Student: The target is a DUF507 domain-containing protein from Candidatus Paceibacterota, possibly a single domain of it: MNTNSDYQQVLDTFKEHLLASGVPEQETGFILGRILRKIVEEVAEHIKNTVGEDVINTQQAEIARLFQEKAGQTIDSYRMQVVEKLLAEYEAA

The starting nanobody, numbered sequentially along its chain, is: QVQLQESGGGLVQAGGSLRLSCAVSGISITNYFMYWYRQAPGKQRELVAIIADLNVTAYADSAKGRFTISRDNTKNTVYLQMDNLKPEDTAVYYCNADTKSGSYWGQGTQVTVSS

Co-folded model of the target and the binder:
């Protein structure tokens, strides 16, 4: 599991949505940056709360394993839930 | 008191590389999300890269595949390695820490990429 690759796929999806909603391409970078920051912060906080702060400095593979074990879902699945929530918030605004 | 100071900018030919540094004092970078932003003349400041807890990194479209964010906890320093630079990467690059007590920014370092 590679967290960099996962975030890029999420950003690509959101960019397509922004363009389809009429956001000018030159403005998409600013909006995507704010969204990426919110996604990263929410996911990281939830992982920390799920696996414990003493695990934060361990390797990412161990963190992913513990998260799946304790939360009953993968980090990727949770990340997508966060994306869908943020997309819904943007559309409602 | 939190202070961020960027360095490593300069003039480089297209296709070249630069490594930016952000020296941080007043907080430990391992406990916070660290960011690189950039601002080109006449444009809004835009996110370039994030390094978060748990060594999670992420990149804006404009940086993916070419830039790498990293950190050295022993030096309390964040880096941005920029490869295959293009004229459109010309901007002032800013380091940012967003904490519960406030959002802190460096003064920026100029990167100029000539064709």
């Amino acid at each position: 599991m590679n967290t960099n690759s996962d975030y890029q796929q999420v950003l690509d999806t959101f960019k397509e949505h922004l363009l389809a909603s009429g956001v000018p391409e030159q403005e998409t970078g600013f909006i995507l940056g704010r969204i990426l920051r919110k996604i990263v912060e929410e996911v990281a906080e939830h992982i920390k709360n799920t696996v414990g702060e003493d695990v934060i400095n361990t390797q990412q593979a161990e963190i992913a394993r513990l998260f799946q074990e304790k939360a009953g879902q993968t980090i990727d699945s949770y990340r997508m839930q966060v994306v869908e929530k943020l997309l819904a918030e943007y559309e409602a605004a | 008191q939190v202070q961020l100071q960027e360095s490593g900018g300069g003039l480089v030919q297209a296709g070249g590389s630069l490594r930016l540094s952000c020296a941080v004092s007043g907080i430990s970078i391992t406990n916070y999300f660290m960011y690189w932003y950039r601002q080109a003349p006449g444009k809004q400041r835009e996110l370039v890269a994030i390094i978060a807890d748990l060594n999670v990194t992420a990149y804006a479209d404009s940086a993916k595949g070419r830039f790498t964010i990293s950190r050295d906890n022993t030096k309390n320093t964040v880096y941005l390695q920029m490869d295959n630079l293009k004229p459109e990467d010309t901007a002032v690059y800013y380091c940012n820490a967003d904490t519960k007590s406030g959002s802190y920014w460096g003064q920026g370092t100029q990167v100029t990429v000539s064709s």

Tutor: All structures and binding effects here are computed, and none is measured.

Student: What does F to Y at binder position 33, in CDR1, do?

Tutor: F33 rests against the target's E41 and A44. The variant ranks higher and becomes the running best. Y33 keeps touching E41 and hydrogen-bonds to its backbone, so the added hydroxyl may help, although binder T57 loses its bonds to target N4.

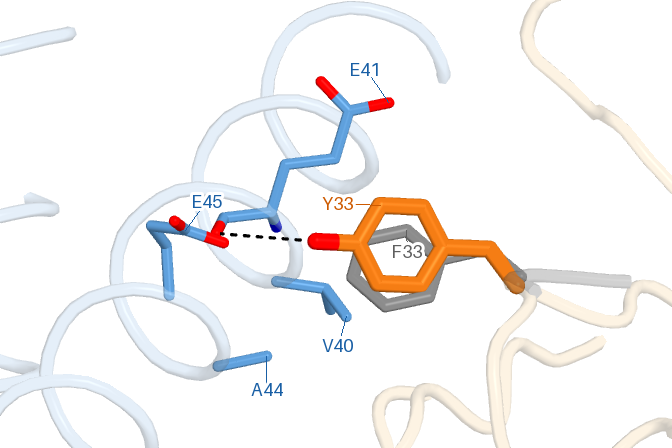
Position 33, F to Y, near V40, E41, A44 and E45, with the old side chain gray, the new one orange and target residues blue. Dashes in these pictures mark polar contacts in a single prediction; the text counts only contacts that most of the models share.

Student: And L to W at position 54, in CDR2?

Tutor: L54 lies against target I47, K48, I56 and I63, with a backbone hydrogen bond to Q60. Predicted affinity is much lower, and no reliable binding arrangement emerges. The larger ring may be hard to accommodate in this version of the binder.

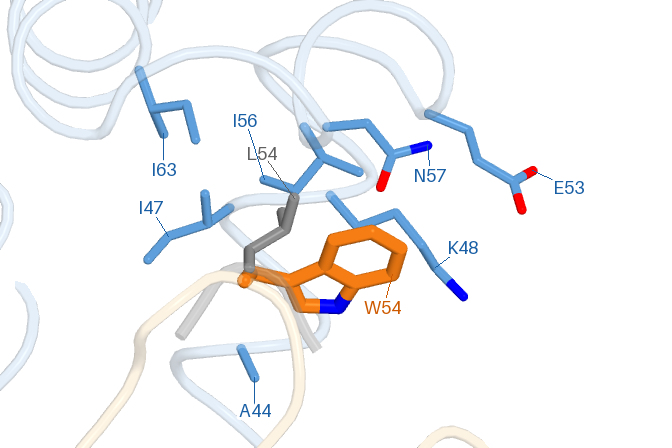
Position 54, L to W, among I47, K48, I56 and I63.

Student: What about D to E at position 53?

Tutor: D53 forms a salt bridge with target K48. The variant ranks lower, and its placement is uncertain. The charge is unchanged, so the extra length may be the difficulty.

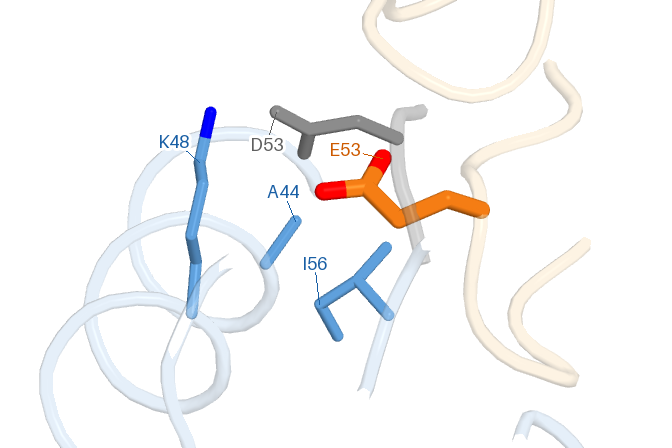
Position 53, D to E, near A44, K48 and I56.

Student: Suppose we combine Y to W at position 35, N to R at 55 and D to K at 98?

Tutor: Y35 lies against target R37 and hydrogen-bonds to it, N55 grazes Q60, and D98 in CDR3 forms a salt bridge with R37. The modelled interaction gets much weaker, with no dependable structure. Lysine could repel R37, but no substitution here is isolated.

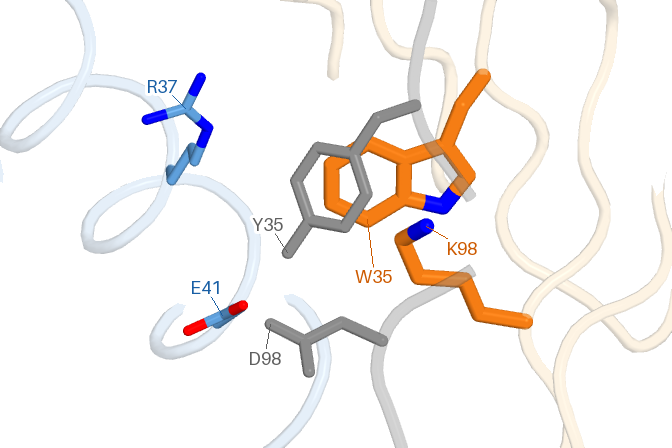
Y to W at 35 and D to K at 98, with R37 and E41.

Student: How does A to S at position 52 fare?

Tutor: A52 only brushes target V40 and A44. The modelled interface improves greatly, making this the running best. Serine itself touches just as lightly, but binder Y33 and V56 now reach V40, and L54 reaches A44, while Y33 loses its bond to the E41 backbone. Serine may settle the loop against this helix.

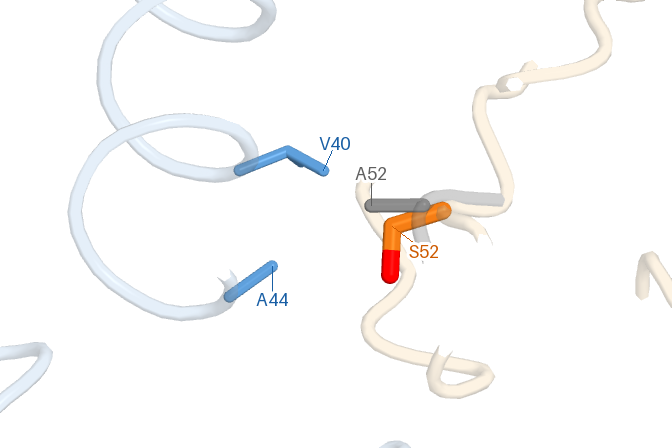
Position 52, A to S, beside V40 and A44.

Student: What happens with T to V at position 30, Y to F at 33 and L to N at 54?

Tutor: T30 skims target I56 and N57, and Y33 meets V40 and E41. L54 nestles among A44, I47, K48, V55 and I56, its backbone bonded to Q60. The variant is far less likely to bind, by the model, which cannot place it reliably. Polar asparagine may suit that greasy patch poorly, though the other substitutions could contribute.

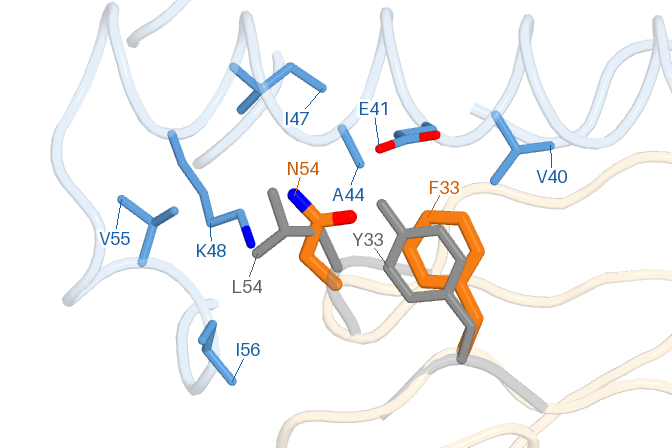
L to N at 54 and Y to F at 33, overlaid on the earlier design's pose near V40, E41, I47 and I56.

Student: And Y to F at position 59?

Tutor: Y59 touches target N2, and its backbone bonds to Q8. The ranking is about the same, so tyrosine stays. F59 merely grazes L36, suggesting that the earlier contacts matter little.

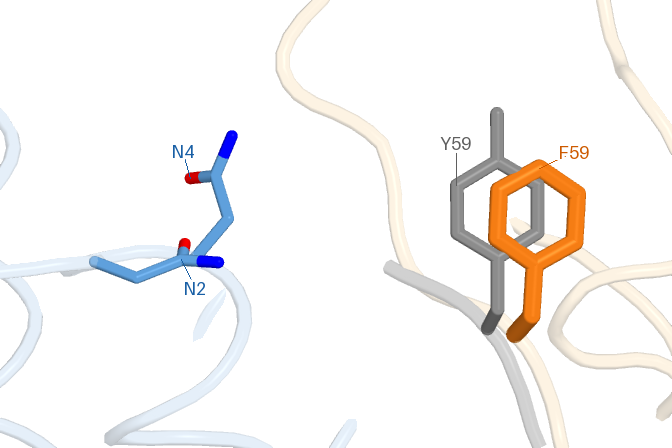
Position 59, Y to F, with N2 and N4.

Student: What about Y to F at position 33, S to D at 52 and D to E at 53 together?

Tutor: Y33 contacts target V40 and E41, S52 brushes V40 and A44, and D53 pairs with K48. The modelled interface deteriorates sharply, leaving no trustworthy arrangement. E53 already ranks lower alone, and a charge at 52 may add to the trouble.

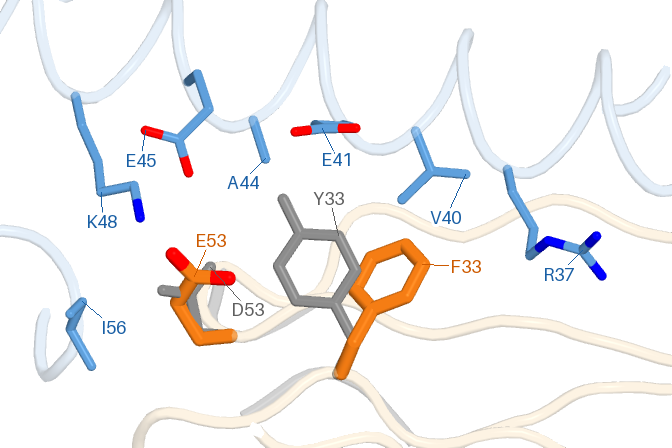
Y to F at 33 and D to E at 53, overlaid on the earlier design's pose near V40, E41 and K48.

Student: Does S to T at position 101, in CDR3, matter?

Tutor: S101 has no lasting contact with the target. Predicted affinity is essentially unchanged, and serine stays. Threonine makes no consistent contact either, which probably explains it.

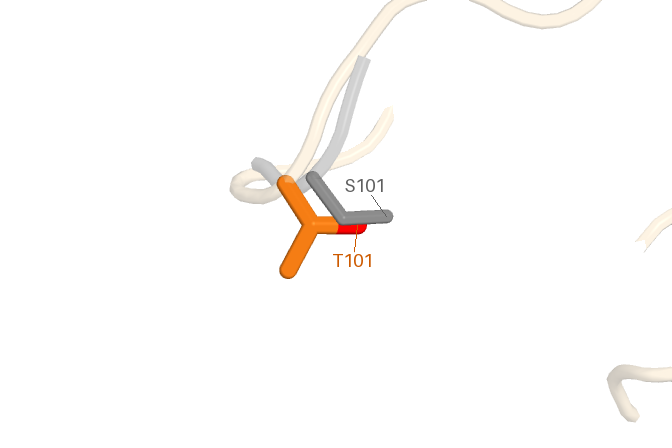
Position 101, S to T, with no target residue close enough to draw.

Student: How about T to Q at position 30, N to R at 31 and L to W at 54?

Tutor: T30 lightly touches target I56 and N57, and N31 skims I56. L54 occupies the patch around I47 and I56, with its backbone bond to Q60. The modelled interaction gets stronger, and this becomes the running best. Q30 hydrogen-bonds to N57, R31 forms a salt bridge with target E53, and W54 extends over V51, G52, E53 and I63. The bond to Q60 and binder D53's bridge to K48 disappear. Tryptophan alone ranks far lower in the earlier background, so S52 or the new CDR1 residues may help accommodate it. No single substitution can take the credit.

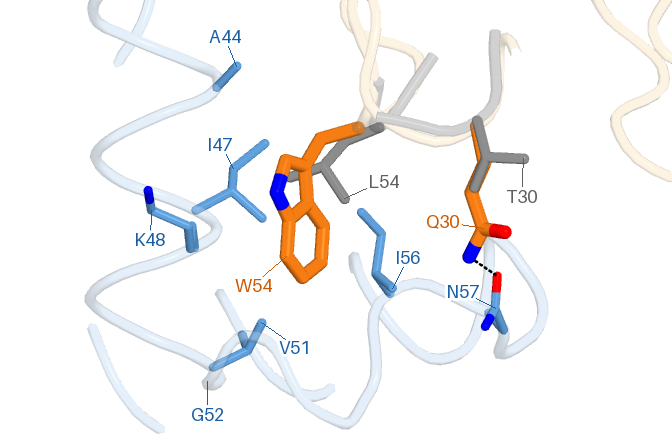
L to W at 54 and T to Q at 30, with I47, V51, I56 and N57.

Student: What does I to P at position 50 do?

Tutor: I50 sits against target L36, R37 and V40. The variant ranks lower. Proline keeps L36 and V40 but misses R37, and binder D61 loses its bridge to target K15, although D53 regains K48. Proline probably covers this helix less well and may distort the binder's strand.

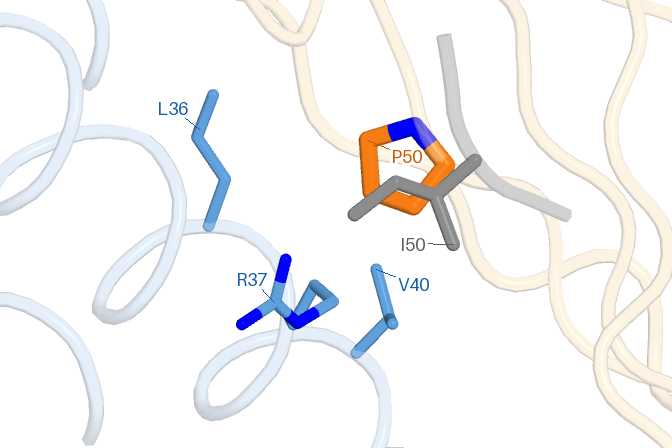
Position 50, I to P, facing L36, R37 and V40.

Student: And W to L at position 54, V to I at 56 and A to D at 58?

Tutor: W54 covers the patch around target I47 and I56, V56 meets V40, V43 and A44, and A58 touches L36. Predicted affinity falls steeply. Leucine covers less, the new isoleucine keeps only A44, and D58 trades L36 for a hydrogen bond to Y7. Binder Y33 and Y35 also gain hydrogen bonds, which apparently cannot offset the lost nonpolar contact, but the blame cannot be divided.

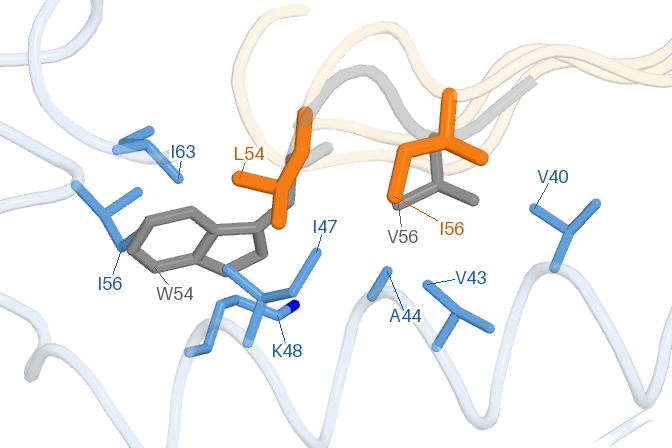
W to L at 54 and V to I at 56, near V40, V43, A44 and I47.

Student: What about I to Y at position 50?

Tutor: Again, I50 lies on target L36, R37 and V40. The variant ranks far lower, with no convincing placement. Tyrosine may be too bulky; together with proline, that suggests a need for a close fit.

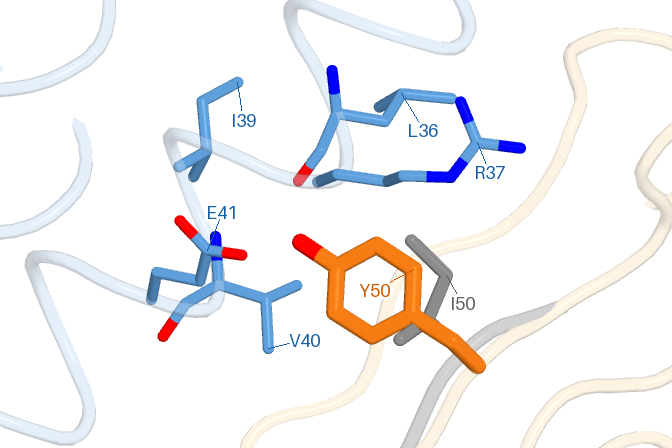
Position 50, I to Y, overlaid on the earlier design's pose by L36, R37 and V40.

Student: And S to D at position 52 alone?

Tutor: S52 just reaches target V40 and A44. The model finds binding far less likely and settles on no clear arrangement. A larger, charged group is probably costly beside these nonpolar residues.

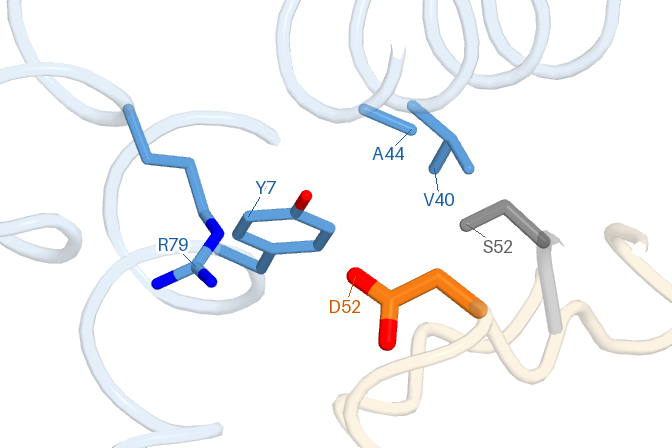
Position 52, S to D, with Y7, V40, A44 and R79.

Student: How does W to I at position 54 compare?

Tutor: W54 spans target A44, I47, K48, V51, G52, E53, V55, I56 and I63. The variant ranks about level, and tryptophan stays. Isoleucine covers less but retains the core around I47 and I56 and restores the backbone bond to Q60. Tryptophan's extra reach seems dispensable.

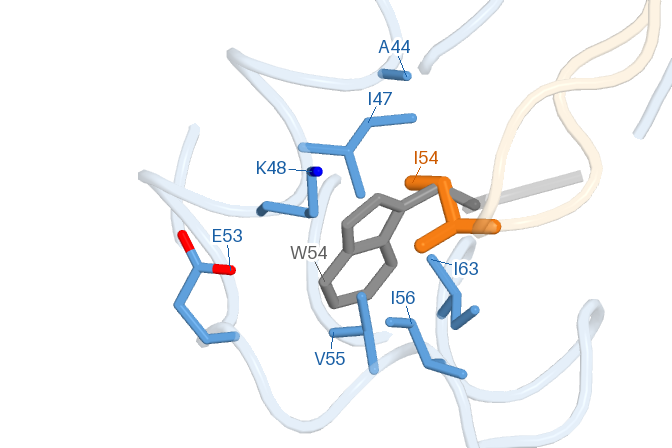
Position 54, W to I, among I47, K48, V55 and I56.

Student: What of R to D at position 31, A to T at 58 and Y to L at 59?

Tutor: R31 forms a salt bridge with target E53, A58 touches L36, and Y59 grazes Q8 and L36. The modelled interaction weakens greatly, and the docking is unreliable. Aspartate could repel E53 and threonine could crowd L36, but neither effect is isolated.

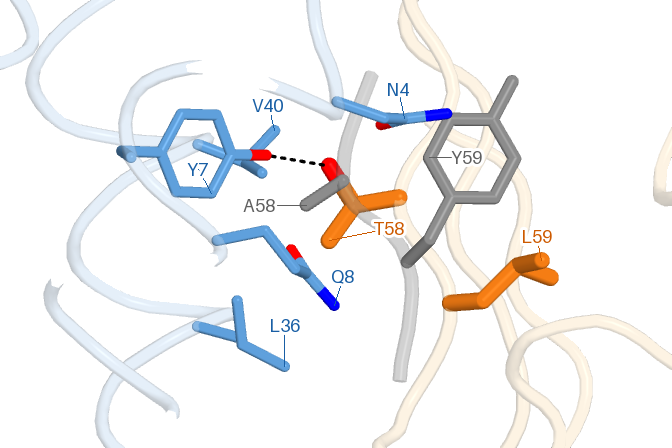
A to T at 58 and Y to L at 59, near Y7, Q8 and L36.

Student: And N to T at position 55?

Tutor: N55 rests on target Q60. The modelled interface deteriorates severely. Threonine hardly reaches Q60, binder Q30 loses its bond to N57, and W54 loses V51, though D53 regains K48. Branched threonine may reshape the loop; the contacts alone do not explain so large a drop.

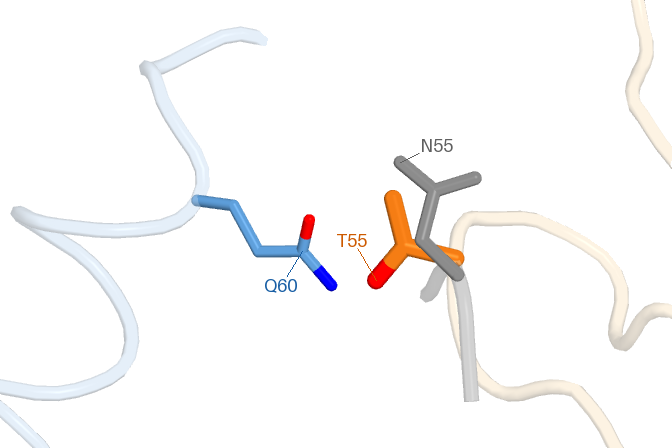
Position 55, N to T, beside Q60.

Student: Which design is best overall?

Tutor: The one carrying Q30, R31, Y33, S52 and W54. It ranks far above the start, with a confidently predicted interface: QVQLQESGGGLVQAGGSLRLSCAVSGISIQRYYMYWYRQAPGKQRELVAIISDWNVTAYADSAKGRFTISRDNTKNTVYLQMDNLKPEDTAVYYCNADTKSGSYWGQGTQVTVSS

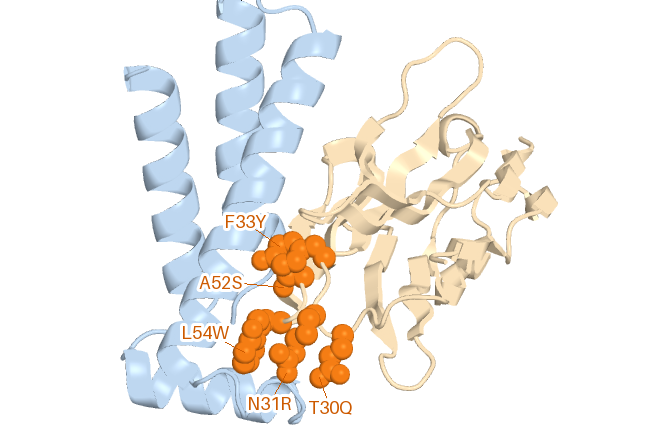
The whole final complex, with the target pale blue, the binder pale orange and side chains that differ from the start as orange spheres.

Student: So what does this target want from a binder?

Tutor: The predictions favor a closely fitted CDR2. That means isoleucine at 50 against target L36, R37 and V40, serine at 52, the shorter acid at 53 and asparagine at 55 by Q60. Position 54 suits a hydrophobic side chain against target I47 and I56, with tryptophan and isoleucine comparable in the final background. Binder V56 and A58 supply further nonpolar contact, though neither is varied alone.

In CDR1, the predictions favor tyrosine at 33 and, as part of a combination, glutamine at 30 and arginine at 31 facing target N57 and E53. Binder Y35 and Y37 meet target R37, while framework D61 and K64 pair with target K15 and D12. Conservative substitutions at 59 and 101 make little difference.

The model disfavors proline or tyrosine at 50, aspartate at 52, glutamate at 53, threonine at 55, and tryptophan at 54 without the accompanying substitutions.